The target was a TPM domain-containing protein from Actinomycetes, possibly a single domain of it, with the sequence: MPTTALSAAERAALDVTIRTAEQRCRAEISVFVGAASGDPRDFATSLHNTLVLPARSILIMVDPDRRVVEIVTGGHTRQLLTDDESAQAVAAMTERFAAGDLSGGLTRGIELLGDLAKD

The starting binder was a nanobody (VHH) of 124 residues: QVQLQESGGGLVQPGGSLRLSCAASGFTFSGYSMSWVRQAPEKGLEWVSTIGWDGGNTYYKDSVKGRFTVSRDNAKNTLYLQMNSLKPEDAAQYYCARNSLRIIKKPDGGIDLRGQGTQVTVSS

Residues were numbered sequentially along each chain, not by an antibody scheme. Every structure was modelled, and every binding outcome was predicted from those models rather than measured.

The site combined helices, strands and loops. The binder's CDR2 lay against the target from Arg19 to Glu28, and its framework residue Trp47 rested on target Leu53. CDR3 paired its backbone with the target strand at Val31, met the acidic Glu22 and Glu28, and extended to Phe43 and Thr50. Each variant was made from, and compared with, the best design at that point, termed the baseline.

The mutation p.Arg102Tyr was computed to be strongly negative for binding. In CDR3, Arg102 had formed salt bridges with target Glu22 and Glu28, packed against Ile18 and shared a backbone hydrogen bond with Val31. The variant could not be placed reliably, plausibly because a rigid, neutral ring left the two carboxylates without their countercharge.

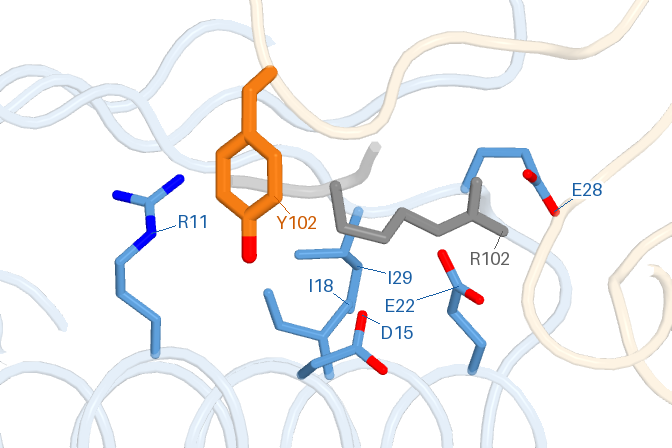
The p.Arg102Tyr variant is laid onto the baseline pose near target Ile18, Glu22 and Glu28, with the old side chain gray, the new one orange and target residues blue. Here and below, any dashes link polar atoms that lie close in one sampled model; some don't hold up in repeat predictions, and the text doesn't count them.

Also in CDR3, p.Pro107Val made the binder's predicted binding far worse. Pro107 had rested against target Phe43, whereas the valine variant had no dependable pose. Since valine is also hydrophobic, the loss may have reflected the shape of the proline ring or its restraint of the loop.

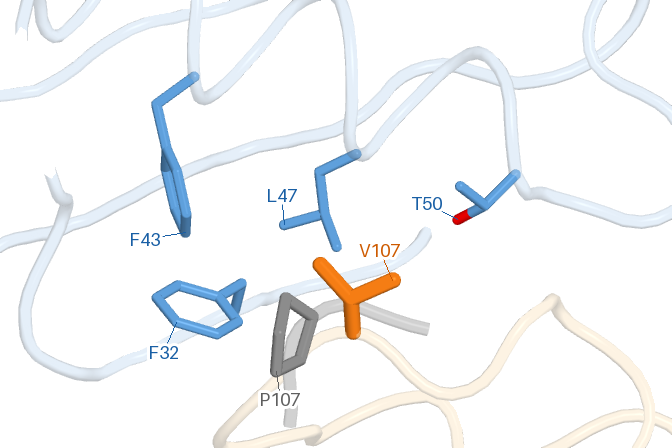
The p.Pro107Val site is shown with target Phe32, Phe43, Leu47 and Thr50.

The sequence containing p.Lys106Phe was predicted to bind far more loosely. Lys106 of CDR3 had only grazed target Phe32 and Leu47, yet an aromatic replacement beside these hydrophobic residues left the binder's position uncertain. Such marginal contacts did not explain the size of the loss.

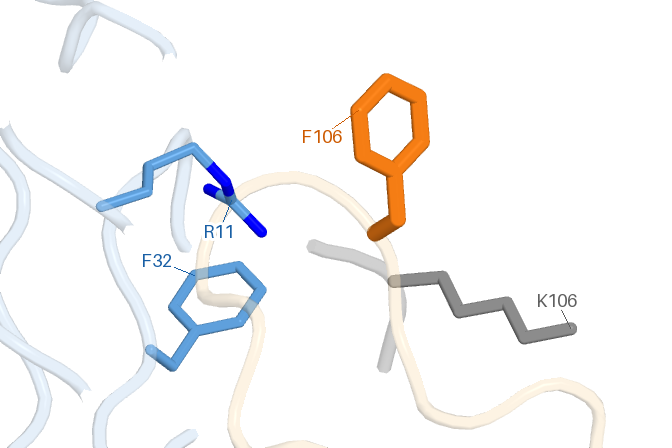
The p.Lys106Phe variant is laid onto the baseline pose near target Arg11 and Phe32.

For p.Ser33Tyr, the computed outcome was sharply negative. Ser33 in CDR1 had hydrogen-bonded to target Glu28, and no reliable complex emerged after its replacement. Tyrosine also has a hydroxyl, but holds it much farther from the backbone, on a ring that probably did not fit.

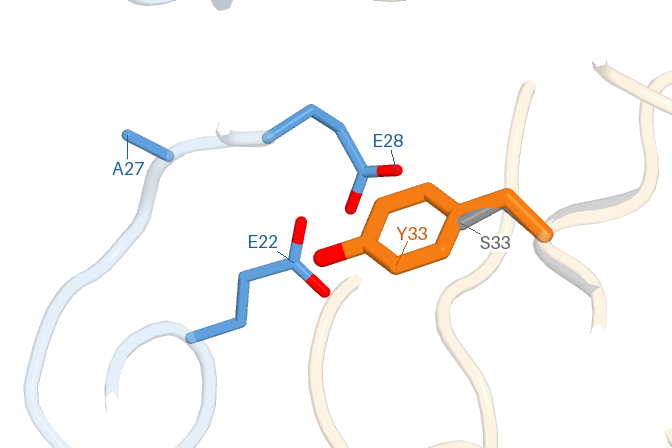
The p.Ser33Tyr variant is overlaid on the baseline pose beside target Glu22, Ala27 and Glu28.

Introducing p.Tyr59Leu made modelled binding much worse. Tyr59 in CDR2 had lain against target Arg26, Ala27, Glu28, Leu53 and Arg56 while hydrogen-bonding to the Ala27 backbone. Leucine offered neither the broad ring nor the hydroxyl, which may be why the variant lacked a credible pose.

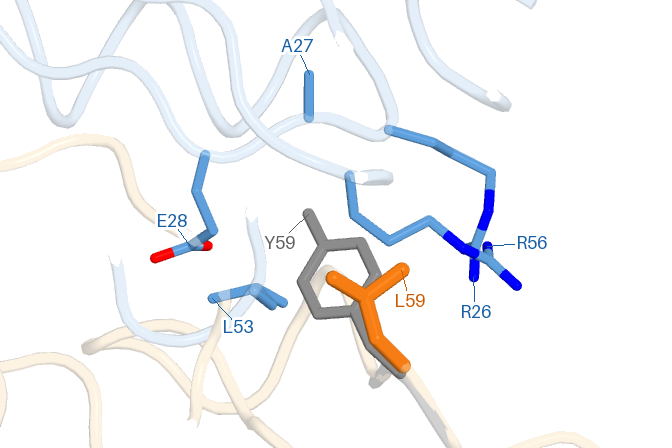
The p.Tyr59Leu variant is laid onto the baseline pose among target Arg26, Ala27, Leu53 and Arg56.

With p.Gly109Phe, the nanobody was expected to bind much more loosely. The backbone of Gly109 in CDR3 had hydrogen-bonded to target Thr50. The variant's placement was uncertain; a bulky ring may have crowded this approach or disfavored a backbone conformation accessible to glycine.

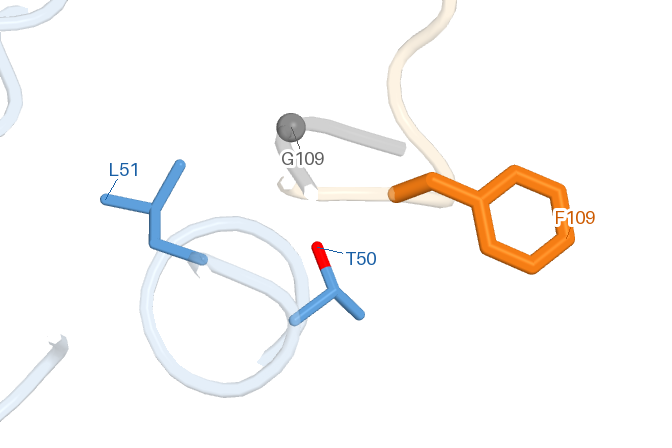
The p.Gly109Phe site is shown with target Thr50 and Leu51.

Computed against the baseline, p.Ile104Leu was positive for binding, and this variant became the new baseline. The CDR3 residue kept its backbone hydrogen bond to target Val31, while its packing shifted from Phe32 to Leu47. Leucine branches farther from the backbone than isoleucine and may have suited this hydrophobic patch better. Elsewhere, target Arg56 gained a hydrogen bond with the backbone of binder Tyr60 and a salt bridge with binder Asp62, so the benefit need not have been wholly local.

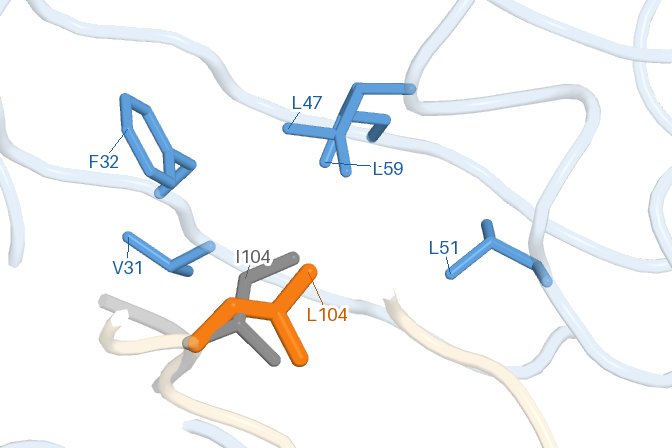
The p.Ile104Leu site is shown with target Val31, Phe32, Leu47, Leu51 and Leu59.

Adding p.Trp53Arg made predicted binding far worse. Trp53 in CDR2 had packed against target Arg19 and Gln23, and the variant yielded no trustworthy pose. Arginine removed the aromatic surface and probably brought an unfavorable positive charge close to target Arg19.

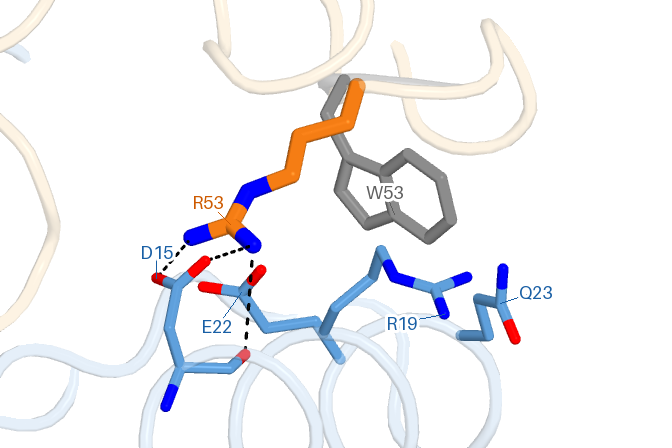
The p.Trp53Arg site is shown with target Arg19, Glu22 and Gln23.

The sequence carrying p.Lys106Phe alongside Leu104 was predicted to bind far more loosely than the baseline. As before, binder Lys106 had merely brushed target Phe32 and Leu47, and the variant could not be positioned with confidence. The change at position 104 had not made this mutation tolerable, and the contacts again offered no explanation.

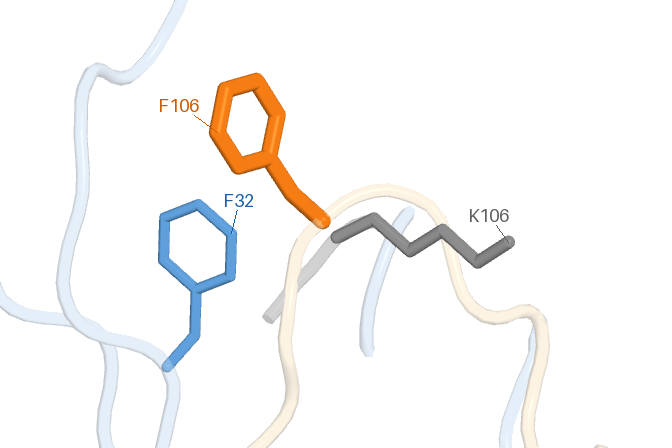
The p.Lys106Phe site is shown with target Phe32.

The computed effect of p.Gly31Lys was strongly negative. In the baseline, the backbone of this CDR1 glycine had hydrogen-bonded to target Arg19. No reliable pose remained with lysine, perhaps through repulsion from that arginine or a change in the loop's conformation.

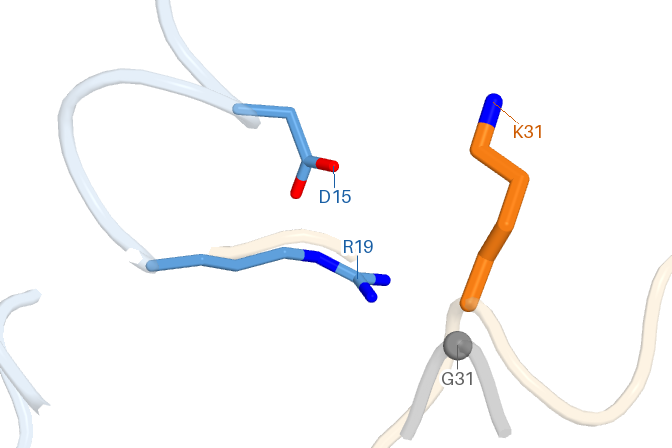
The p.Gly31Lys site is shown with target Asp15 and Arg19.

The mutation p.Arg102Lys made predicted binding better and joined Leu104 in the baseline. In the preceding baseline, binder Arg102 had formed a salt bridge only with target Glu22 and had lain near the like-charged Arg19. Lys102 bridged both Glu22 and Glu28, added packing against Glu22, and kept the Ile18 contact and the backbone bond to Val31. It avoided target Arg19, and binder Lys105 was no longer close to target Arg11. The compact ammonium group apparently fitted the acidic pair with less repulsion.

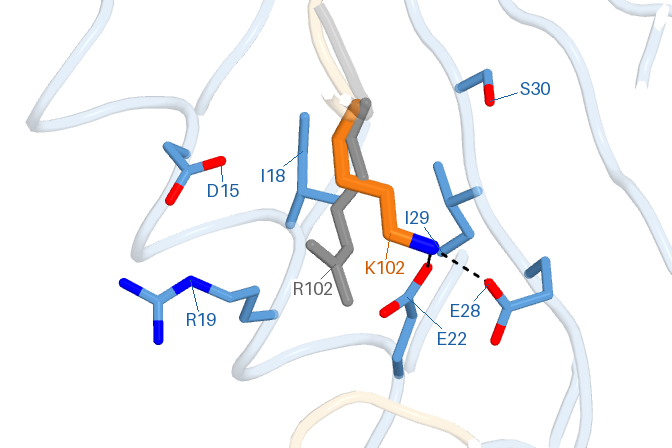
The p.Arg102Lys site is shown with target Ile18, Arg19, Glu22 and Glu28.

The variant containing p.Asn57Gly was expected to bind far more loosely. Asn57 in CDR2 had hydrogen-bonded to the target backbone at Glu22 and Cys25, where a helix gave way to a loop. Glycine removed the amide and added flexibility, either of which could account for the poorly defined complex.

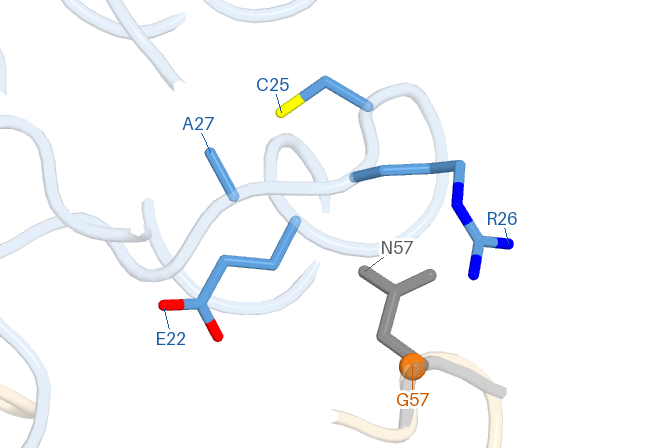
The p.Asn57Gly variant is laid onto the baseline pose near target Glu22 and Cys25.

Against the baseline, p.Ser33Trp was computed to be very unfavorable. The serine that had hydrogen-bonded to target Glu28 gave way to a large indole, and the pose became unreliable. Together with the tyrosine result, this suggested little room at binder position 33.

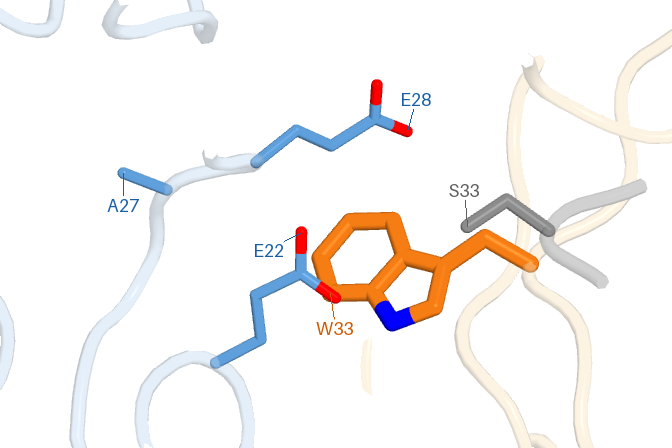
The p.Ser33Trp site is shown with target Glu22, Ala27 and Glu28.

Introducing p.Asn57Gln made modelled binding far worse. Glutamine preserved the amide with which binder Asn57 had engaged the backbone of target Glu22 and Cys25, but gave no convincing pose. Since both removing and lengthening the side chain were costly, the precise reach of asparagine seemed important.

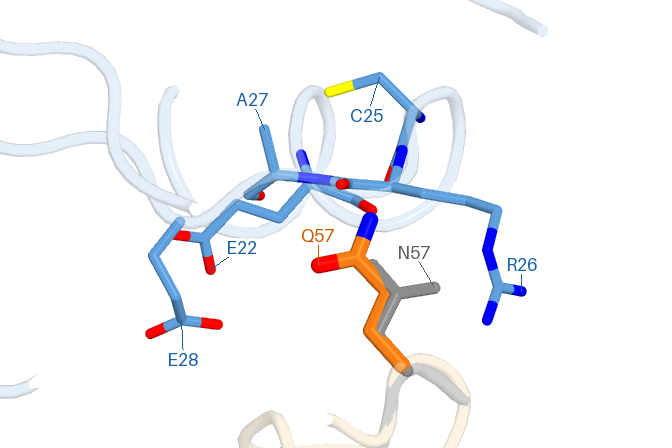
The p.Asn57Gln variant is overlaid on the baseline pose near target Glu22, Cys25 and Arg26.

The sequence containing p.Gly110Thr was predicted to bind more loosely. In CDR3, Thr110 retained glycine's backbone hydrogen bond to the backbone of target Thr50 and added packing against that residue. The contacts therefore did not explain the decline, although a β-branched residue may have strained the loop.

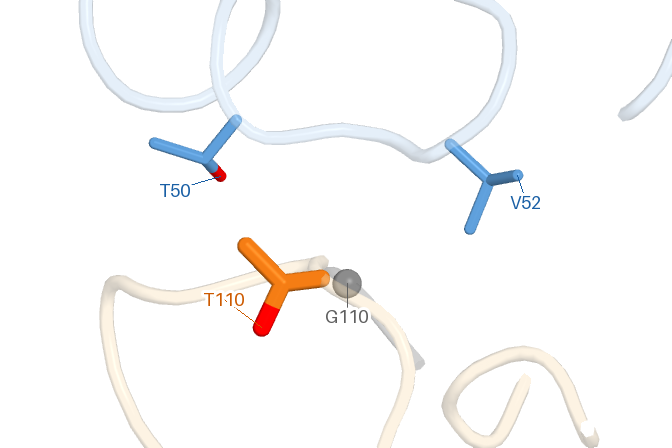
The p.Gly110Thr site is shown with target Thr50 and Val52.

For p.Trp53Lys, the computed outcome was strongly negative. Binder Trp53 had covered target Arg19 and Gln23 and, in this baseline, also hydrogen-bonded to the Arg19 backbone. Lysine, like arginine, left the binder without a dependable placement, suggesting that a flexible cation was a poor substitute for the indole on this helix.

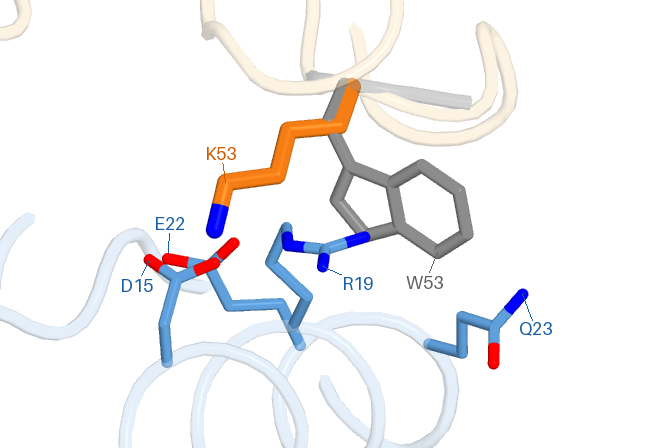
The p.Trp53Lys variant is laid onto the baseline pose beside target Arg19 and Gln23.

Applied to the baseline carrying Lys102 and Leu104, p.Tyr59Leu again made predicted binding much worse. Binder Tyr59 had still spanned target Arg26 to Glu28, Leu53 and Arg56, with its hydrogen bond to Ala27 intact. The variant's pose was again uncertain, so the CDR3 mutations evidently could not compensate for losing this tyrosine.

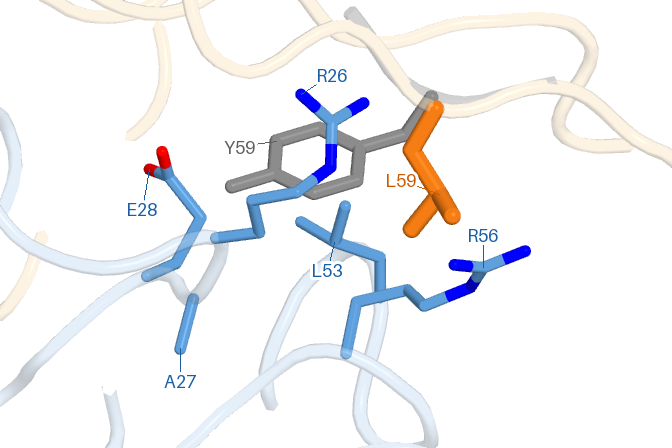
The p.Tyr59Leu variant is overlaid on the baseline pose among target Ala27, Glu28, Leu53 and Arg56.

With p.Gly109Lys, the nanobody was expected to bind more loosely. Lys109 only skimmed target Thr50, losing the hydrogen bond made by the glycine backbone. Binder Gly31 gained a backbone hydrogen bond to target Arg19, and binder Leu104 gained packing against target Phe32. However, binder Lys102 lost its packing against target Glu22, and binder Lys105 again approached the like-charged target Arg11. These costs appeared to outweigh the gains.

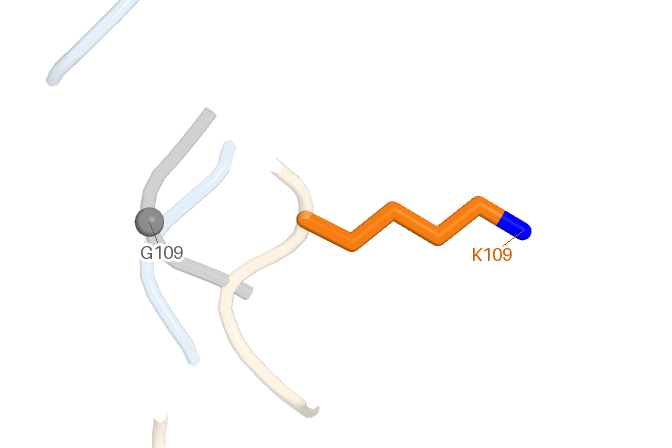
The p.Gly109Lys site is shown with the old binder laid onto the new pose and no target residue near enough to draw.

The best design overall carried p.Arg102Lys and p.Ile104Leu. It had a confidently modelled interface and was predicted to bind far better than the starting nanobody. Its sequence was: QVQLQESGGGLVQPGGSLRLSCAASGFTFSGYSMSWVRQAPEKGLEWVSTIGWDGGNTYYKDSVKGRFTVSRDNAKNTLYLQMNSLKPEDAAQYYCARNSLKILKKPDGGIDLRGQGTQVTVSS

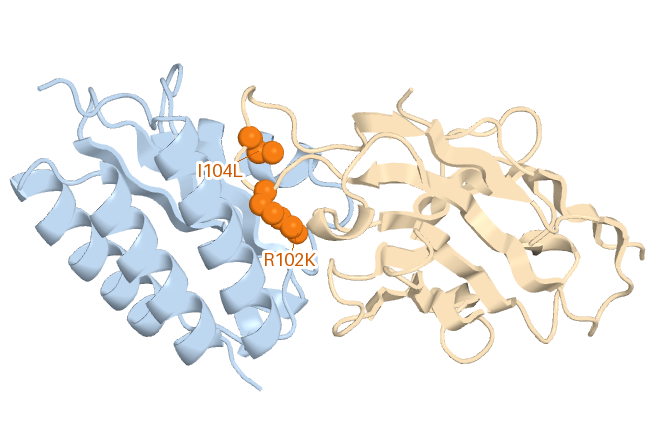
The whole final complex is shown with the target pale blue, the binder pale orange and the side chains that differ from the start as orange spheres.

Taken together, the predictions favored a binder whose CDR3 paired with the target backbone at Val31, presenting a positive charge at position 102 to target Glu22 and Glu28 and an aliphatic side chain at position 104 to target Leu47. Lysine was preferred to arginine at the former, and leucine to isoleucine at the latter. They also favored keeping binder Pro107 against target Phe32 and Phe43, the aromatic Trp53 and Tyr59 for combined packing and hydrogen bonding, and the short polar Ser33 and Asn57 for bonds to target Glu28 and the nearby backbone.

Within the binder, the predictions disfavored positive charges at positions 31 and 53, both near target Arg19, and aromatic replacements at 33, 102, 106 and 109. They likewise argued against changing the length of Asn57 or giving up Gly109 and Gly110 beside target Thr50. The predicted gains came from small changes of shape that preserved side-chain chemistry, although glutamine at position 57 showed that similar chemistry alone was not sufficient.